Q: An aspartate sits on a helix of EthD, the ethyl tert-butyl ether degradation protein, with a leucine right beside it. How does a nanobody meet this mix of charged and greasy surface?

The target sequence: MYRLTVLYPPPVDPDHFRTYYEEKHLPLARRLPNLRAMTYSLAVTGLARESPYFAIWAADFESAEVMQEALDSAVGRQLTADVPNYATGGALILHYPLHND

The starting nanobody: QVQLQESGGGLVQAGGSLRLSCAASGTIIEISNMGWYRQAPGKQREWVAGIFILGETKYADFVKGRFTISRDNAKNTVFLQMNSLKPEDTAVYYCNRFDRRTREGSGPWGKGTQVTVSS

Modelled complex:
């Protein structure tokens, strides 16, 4: 399994982020080809310190190649172009293999 | 909306170097296949170089090791370092997102930046 993770720092307008993300962005994200799992939270909290992130999203793919094909698809390109519509605090994008124990 | 702004072109003598920049807005270049194209007068636009989502780079055969594509994800900017320039490199240079399989540009085109190589 291979994971794509997006961490969102606080946006200028958190209410716009929540509304747009859930009503416009996430429905599009669910259409990524070959998506194995997708999770998110708009309620990210630090354990001992205040979180530097407002929101987190993660998607699982079978491999890095499958993830790349999904991002290069029509849906993937639409998603990439849509992020600036809500993520005024930017986005930190991470990808990594998963190991089960 | 996706907007792409190319810069860094100019007049240079053969054997010289130029560094092109492509500033992007309305998209995230880090998770896009980004490429450079060129169009000489009377010719079709042709793919020059690409940097893929996972960071691999590829070049058209005519580049022959003279050009290097790179990106700065924090600045949302793609670069083309052009060395050992030849008069046949004279063209307007464009950046765009591209389809991994076909190498066709998939977003709107910017104005481009003129590169002129004199002998």

A: Every structure and binding outcome here is predicted, and none is measured. Numbering runs sequentially along each chain, without an antibody scheme. The aspartate is target D72, which hydrogen-bonds to binder N33. The binder's CDR1 loop covers target L71, T80, V83 and I93, CDR2 lies along target A64, Q68 and L71, and CDR3 faces the charged target residues E69, D72 and R77.

Q: The first step is F52L in the binder's CDR2, where the phenylalanine only grazes target Q68. What happens?

A: The replacement is predicted to be neutral, so the starting design remains the current lead. Leucine makes equally faint contact, and binder R100 loses its backbone hydrogen bond to target D72. The ring probably contributes little in this pose.

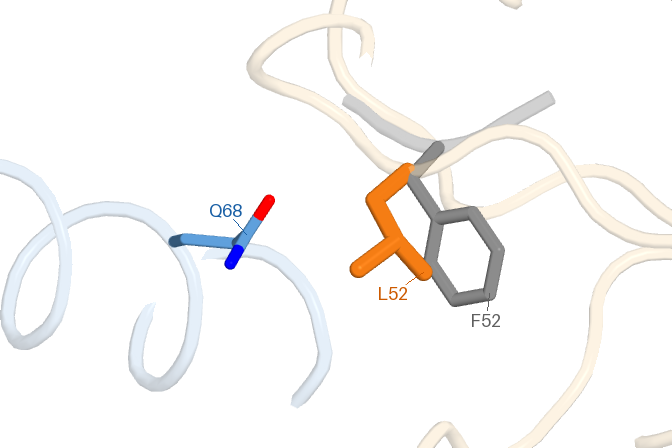
F52L beside target Q68, with the old side chain in gray, the new one in orange and the target in blue. Throughout, dashed lines are the polar contacts of just the one model drawn; the description keeps to bonds found in a majority of the models.

Q: What about I31L with S106A? Binder I31 nestles against target L71, T80 and I93, while S106 in CDR3 leans on target R77.

A: The pair is predicted to improve binding and becomes the current lead. L31 keeps the same partners, and A106 hardly reaches R77. Binder E30 takes over from I28 against target I93, and binder R100 gains a salt bridge to target E65. Leucine's branching may suit the hydrophobic patch better, though this step cannot separate the replacements.

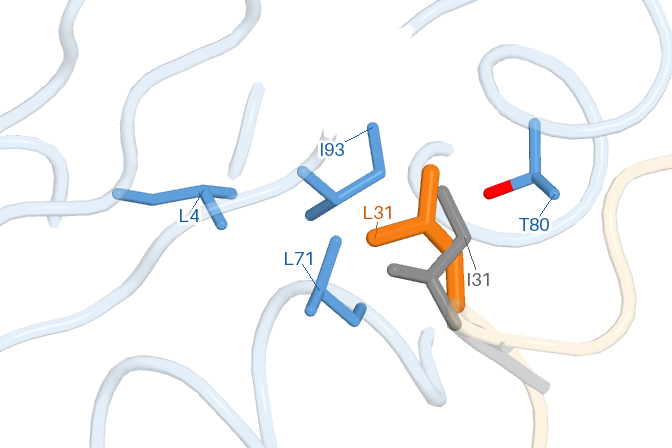
I31L among target L4, L71, T80 and I93.

Q: Next come G26L and L54V. Binder G26 in CDR1 skims target A81 and P84, and L54 in CDR2 rests on target A64 and Q68. How do they fare?

A: They are predicted to be severely damaging and are dropped. No reliable bound arrangement emerges, so there are no new contacts to read. Valine may be too short to reach the helix, or CDR1 may need glycine's flexibility.

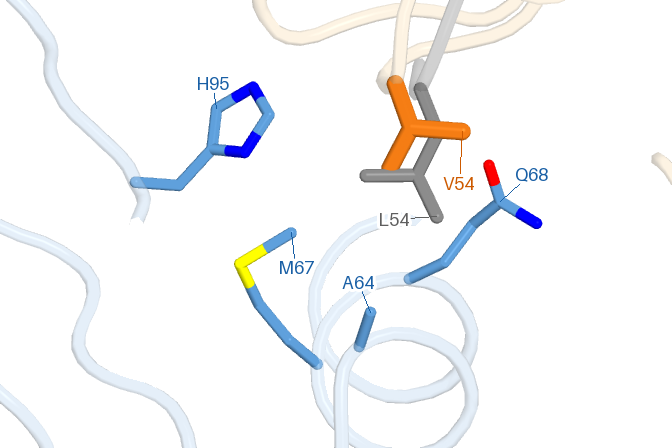
L54V with target A64, M67, Q68 and H95.

Q: And I28L with L31F, both in CDR1? I28 touches target V83, and L31 sits against target L71, T80 and I93.

A: This design greatly underperforms the current lead in silico, and its placement is uncertain. Both side chains stay hydrophobic, so shape is the likelier problem. The ring could crowd the patch, or leucine could fit position 28 poorly.

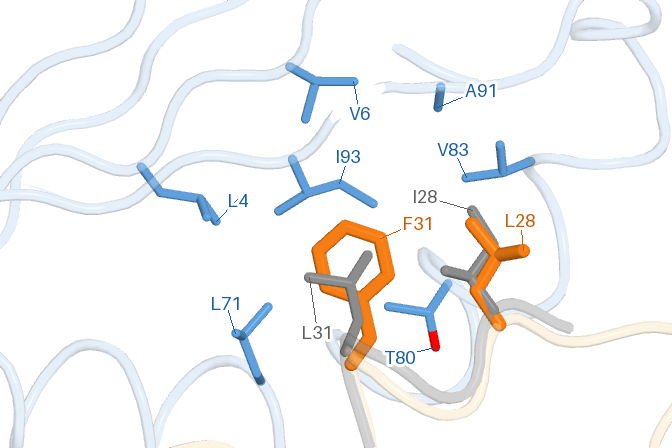
I28L and L31F amid target residues including L71, T80, V83 and I93.

Q: What does I28K do alone, at that same contact with target V83?

A: It is computed to be strongly unfavorable, leaving no trustworthy pose. A plausible reason is that lysine brings a charge to a nonpolar surface, where shedding its water is costly.

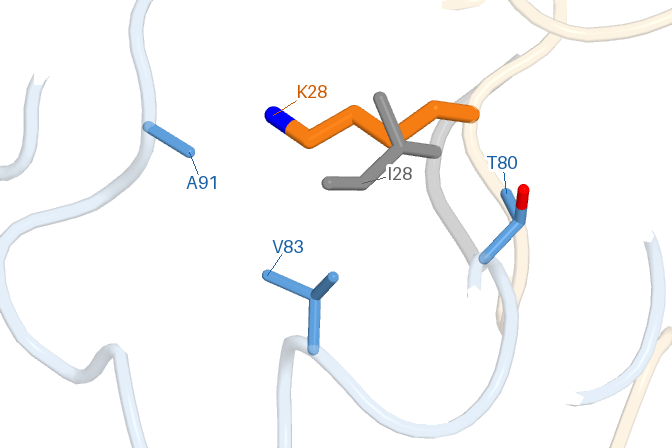
I28K near target T80, V83 and A91.

Q: Suppose L31I comes with F98Y. Binder L31 meets target L71, T80 and I93, while F98 in CDR3 just brushes target D72.

A: That is predicted to impair binding sharply, and the nanobody cannot be placed with confidence. The starting design forms an interface with I31, which casts some suspicion on tyrosine's added hydroxyl, but the combination could also be responsible.

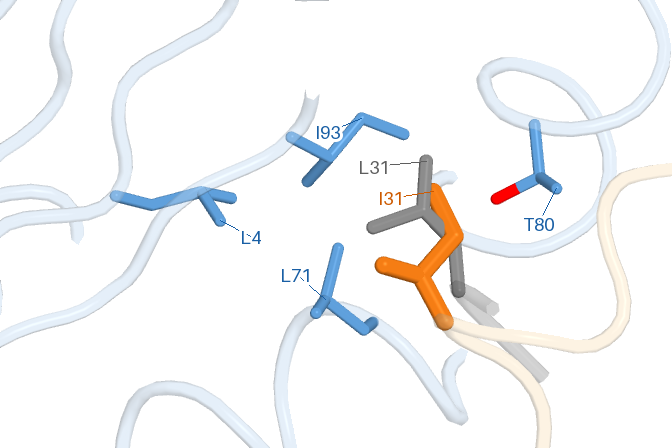
L31I facing target L4, L71, T80 and I93.

Q: E30D and D99G change acidic binder residues. E30 lies against target I93, and D99 sits near the like charge of target D72. What is the result?

A: Together they are predicted to be deleterious, and the current lead stays. D30 still meets I93, while G99 scarcely contacts target D72 and R77. Binder N33 loses its hydrogen bond to D72, I53 leaves target Q68, and L54 shifts from target A64 to H95. These disturbances may outweigh any relief from charge repulsion.

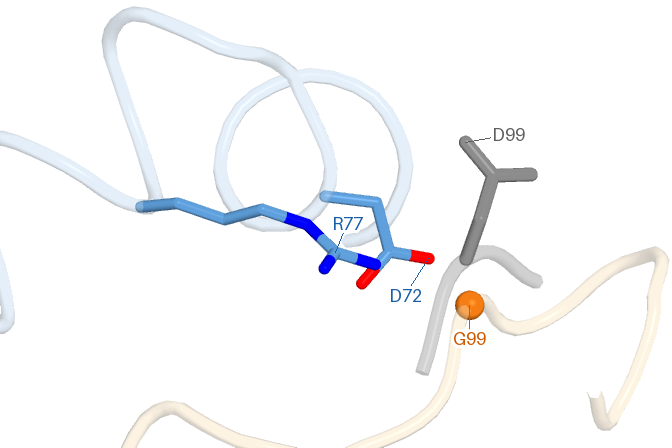
D99G next to target D72 and R77.

Q: How about L31F with F52D? Binder L31 occupies the target's L71, T80 and I93 patch, and F52 lightly touches target Q68.

A: The pair is predicted to be highly damaging, with no dependable complex. Both designs containing F31 fare this way, which suggests the ring is too bulky, although neither isolates it. An aspartate near the target's acidic helix could also hurt.

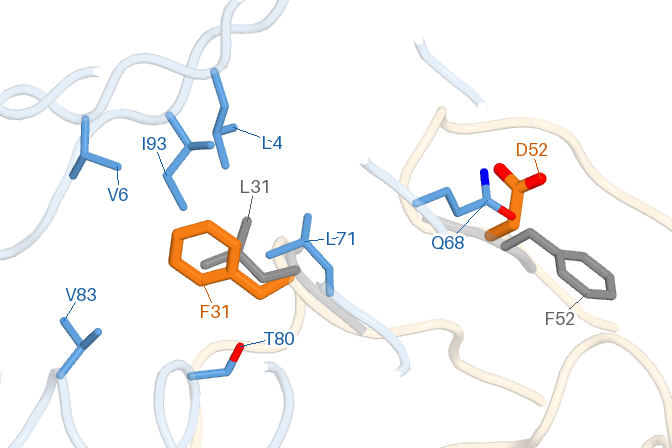
L31F and F52D with target residues including Q68, L71, T80 and I93.

Q: The next step combines N33S and R101H. Binder N33 hydrogen-bonds to target D72, which R101 in CDR3 only skims. What follows?

A: It is predicted to improve binding greatly, and both replacements enter the current lead. S33 bonds to D72 through both side chain and backbone, while H101 rests on target E69 and hydrogen-bonds to it. Binder I53 gains contact with D72 and a backbone hydrogen bond to target Q68, and binder R97 bonds to the backbone of target R77.

Binder D99 no longer crowds the charge of D72, though R100 gives up its salt bridge to target E65 and its backbone bond to D72. The smaller serine may let the loops settle closer to the helix, but histidine could share the credit.

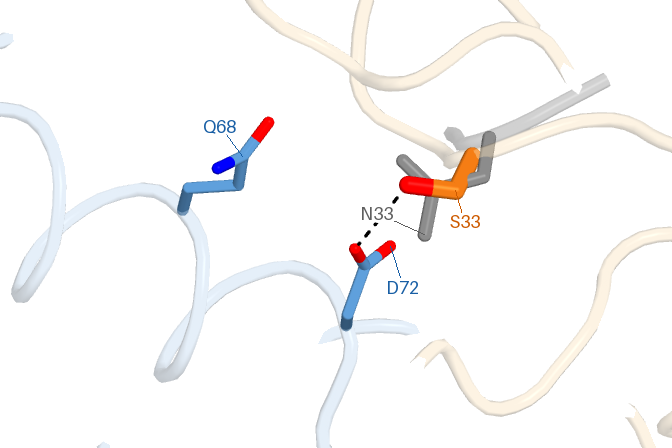
N33S alongside target Q68 and D72.

Q: Now take L54F and R100N. Binder L54 contacts target A64 and Q68, with a backbone hydrogen bond to the latter. Binder R100 lies along Q68 and forms a salt bridge with target E69.

A: This is computed to be unfavorable and is not kept. F54 spreads across target Y2, A64, M67, Q68 and H95 but loses the backbone bond, and N100 makes only glancing contacts. Binder I53 leaves target D72, and H101 loses its bond to E69. Broader packing apparently does not repay the lost polar interactions.

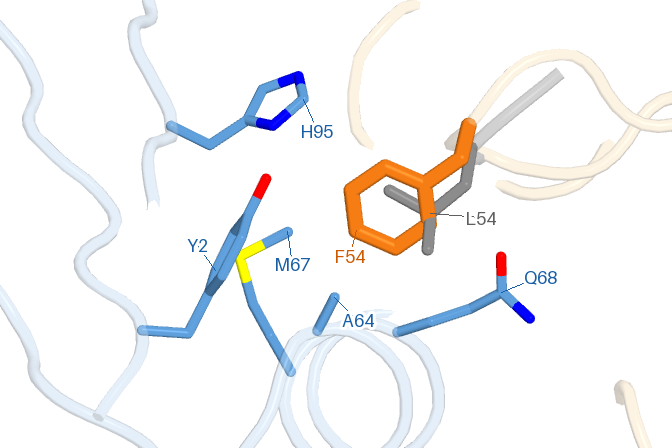
L54F against target Y2, A64, M67, Q68 and H95.

Q: What of I28V with R100W? Binder I28 rests on target V83, and R100 has those same contacts with target Q68 and E69.

A: The pair underperforms the current lead in silico. V28 still reaches V83, and W100 lies against E69 with no charge to pair with it. The missing salt bridge or the smaller side chain at 28 could account for the decline.

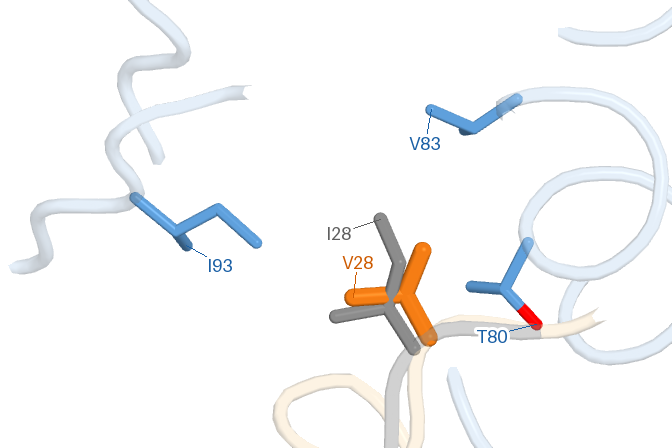
I28V beside target T80, V83 and I93.

Q: Binder R97 in CDR3 presses against target R77 and hydrogen-bonds to its backbone, bringing positive charges together. What does R97Y do?

A: It is predicted to be beneficial and joins the current lead. Y97 keeps the packing against R77, and binder F52 settles onto target Q68. An uncharged ring probably suits the arginine because it offers a broad surface without repulsion. The gain comes despite losing the bond to R77's backbone, binder I53's backbone bond to Q68, and the polar links from binder R100 and H101 to target E69.

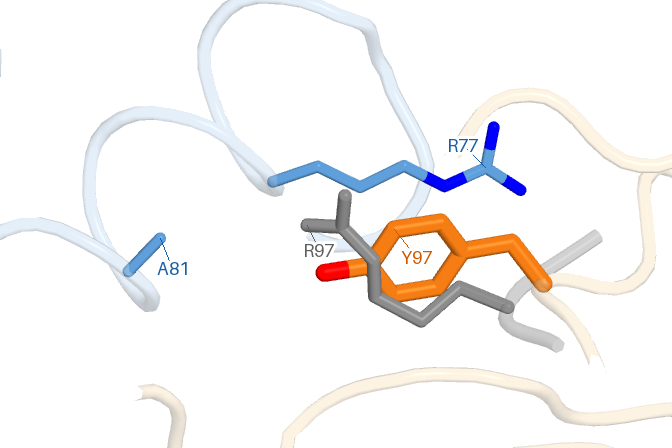
R97Y with target R77 and A81.

Q: And D99N, where the binder's aspartate now only grazes target R77?

A: It is predicted to be neutral and is not carried forward. N99 has no persistent target contact, so this charge seems to matter little in the current lead.

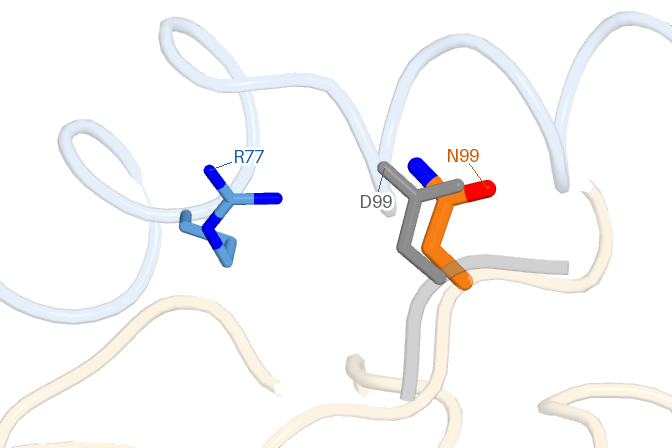
D99N near target R77.

Q: What happens with Y97F and R100K? In the current lead, Y97 lies against target R77 and R100 pairs with target E65.

A: They are predicted to be tolerated, without a gain, so the current lead stands. F97 keeps the R77 contact, which binder A106 also picks up, and K100 forms a salt bridge with target E69. This suggests that a ring at 97 and a positive charge at 100 matter more than the exact residues.

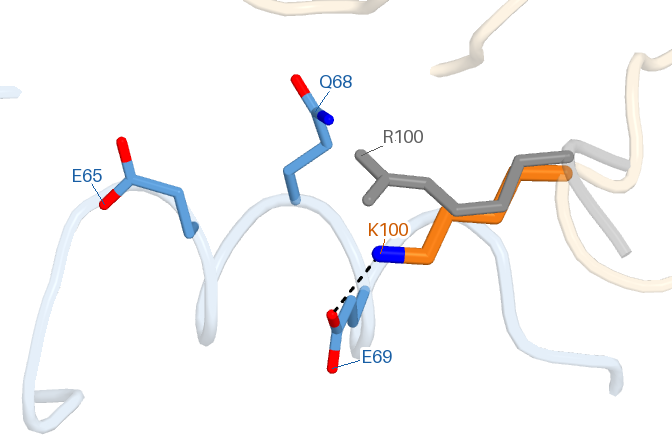
R100K among target E65, Q68 and E69.

Q: Consider S32D with I53G. Binder S32 is at the fringe of target D72 and T80, while I53 sits on target Q68 and L71.

A: The combination is predicted to be strongly deleterious, and no convincing pose results. Glycine removes a hydrophobic side chain, and aspartate puts a negative charge near D72. Either could be the cause.

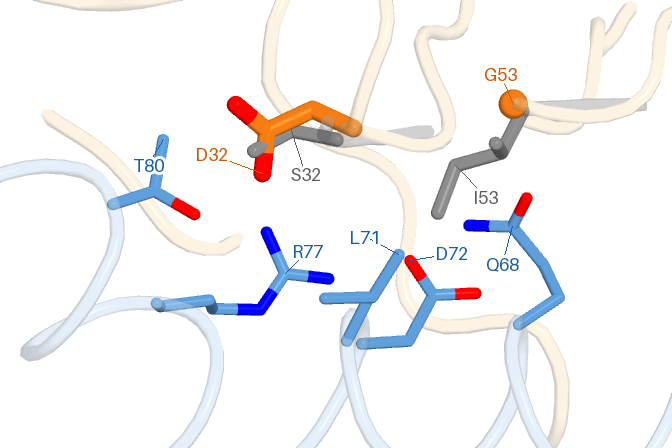
S32D and I53G with target Q68, L71, D72, R77 and T80.

Q: What does L31I do by itself, given the leucine's contacts with target L71, T80 and I93?

A: It is predicted to impair binding, so L31 stays. I31 holds T80 and I93 but loses L71, while binder I28 gains contact with I93. This isolates a preference for leucine, probably because branching farther from the backbone helps it span the patch.

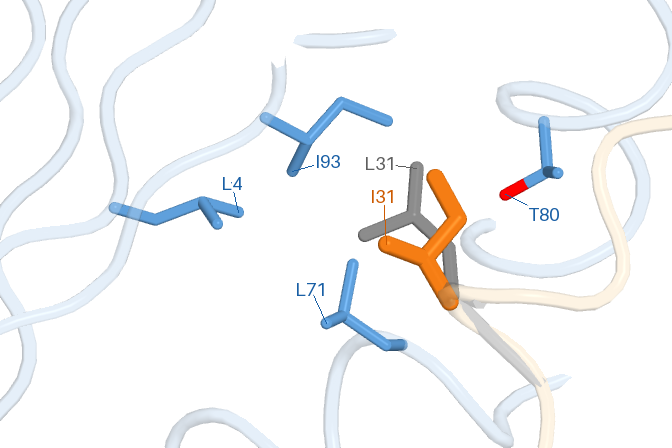
L31I surrounded by target L4, L71, T80 and I93.

Q: And S32G, where the binder's serine makes only slight contact with target D72 and T80?

A: It is computed to be unfavorable and is set aside. G32 faintly touches target D72 and R77. Binder I28 gains target T80 and I93, and S33 adds a backbone bond to R77, while F52 leaves target Q68. These contacts do not readily explain the decline, though glycine may loosen CDR1.

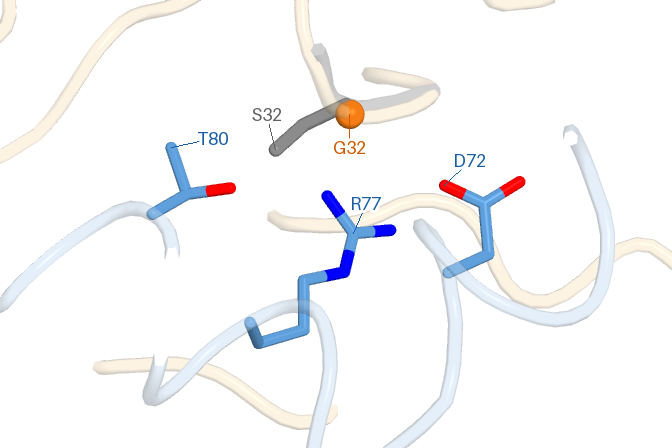
S32G close to target D72, R77 and T80.

Q: Which design comes out best overall?

A: The one carrying I31L, N33S, R97Y, R101H and S106A. It far outperforms the starting nanobody in silico, and its interface is predicted with confidence.

Its sequence: QVQLQESGGGLVQAGGSLRLSCAASGTIIELSSMGWYRQAPGKQREWVAGIFILGETKYADFVKGRFTISRDNAKNTVFLQMNSLKPEDTAVYYCNYFDRHTREGAGPWGKGTQVTVSS

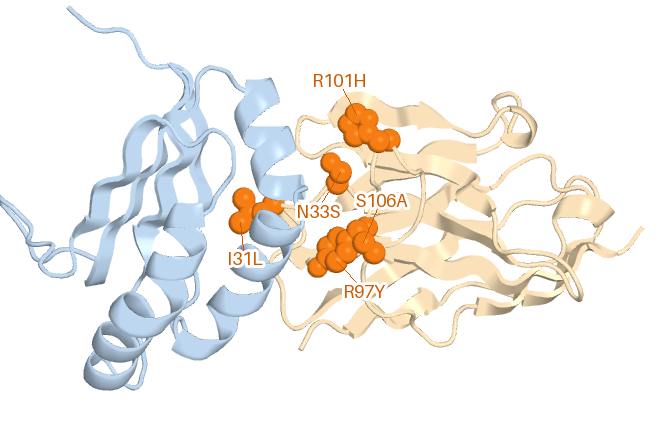
The whole final complex, with the target in pale blue, the binder in pale orange and side chains that differ from the start as orange spheres.

Q: So what does this target want from a binder?

A: The predictions favor closely fitted aliphatic side chains: binder L31 across target L71, T80 and I93, I28 on target V83, and I53 and L54 along the helix bearing target A64, Q68 and L71. Binder T27, E30 and F52 add contacts with target A81, I93 and Q68, respectively.

On the charged side, they favor a small hydrogen-bonding serine at binder 33 for target D72, a gain seen only together with H101. They also favor an aromatic ring at binder 97 against target R77, and appear to prefer arginine or lysine at 100 near target E65 and E69.

They disfavor lysine at binder 28, isoleucine at 31 and glycine at 32. Paired replacements also warn, less conclusively, against phenylalanine at 31, aspartate at 32 or 52, glycine at 53, resizing L54 and tyrosine at 98. Overall, the predictions reward matching shape and charge more consistently than adding contacts.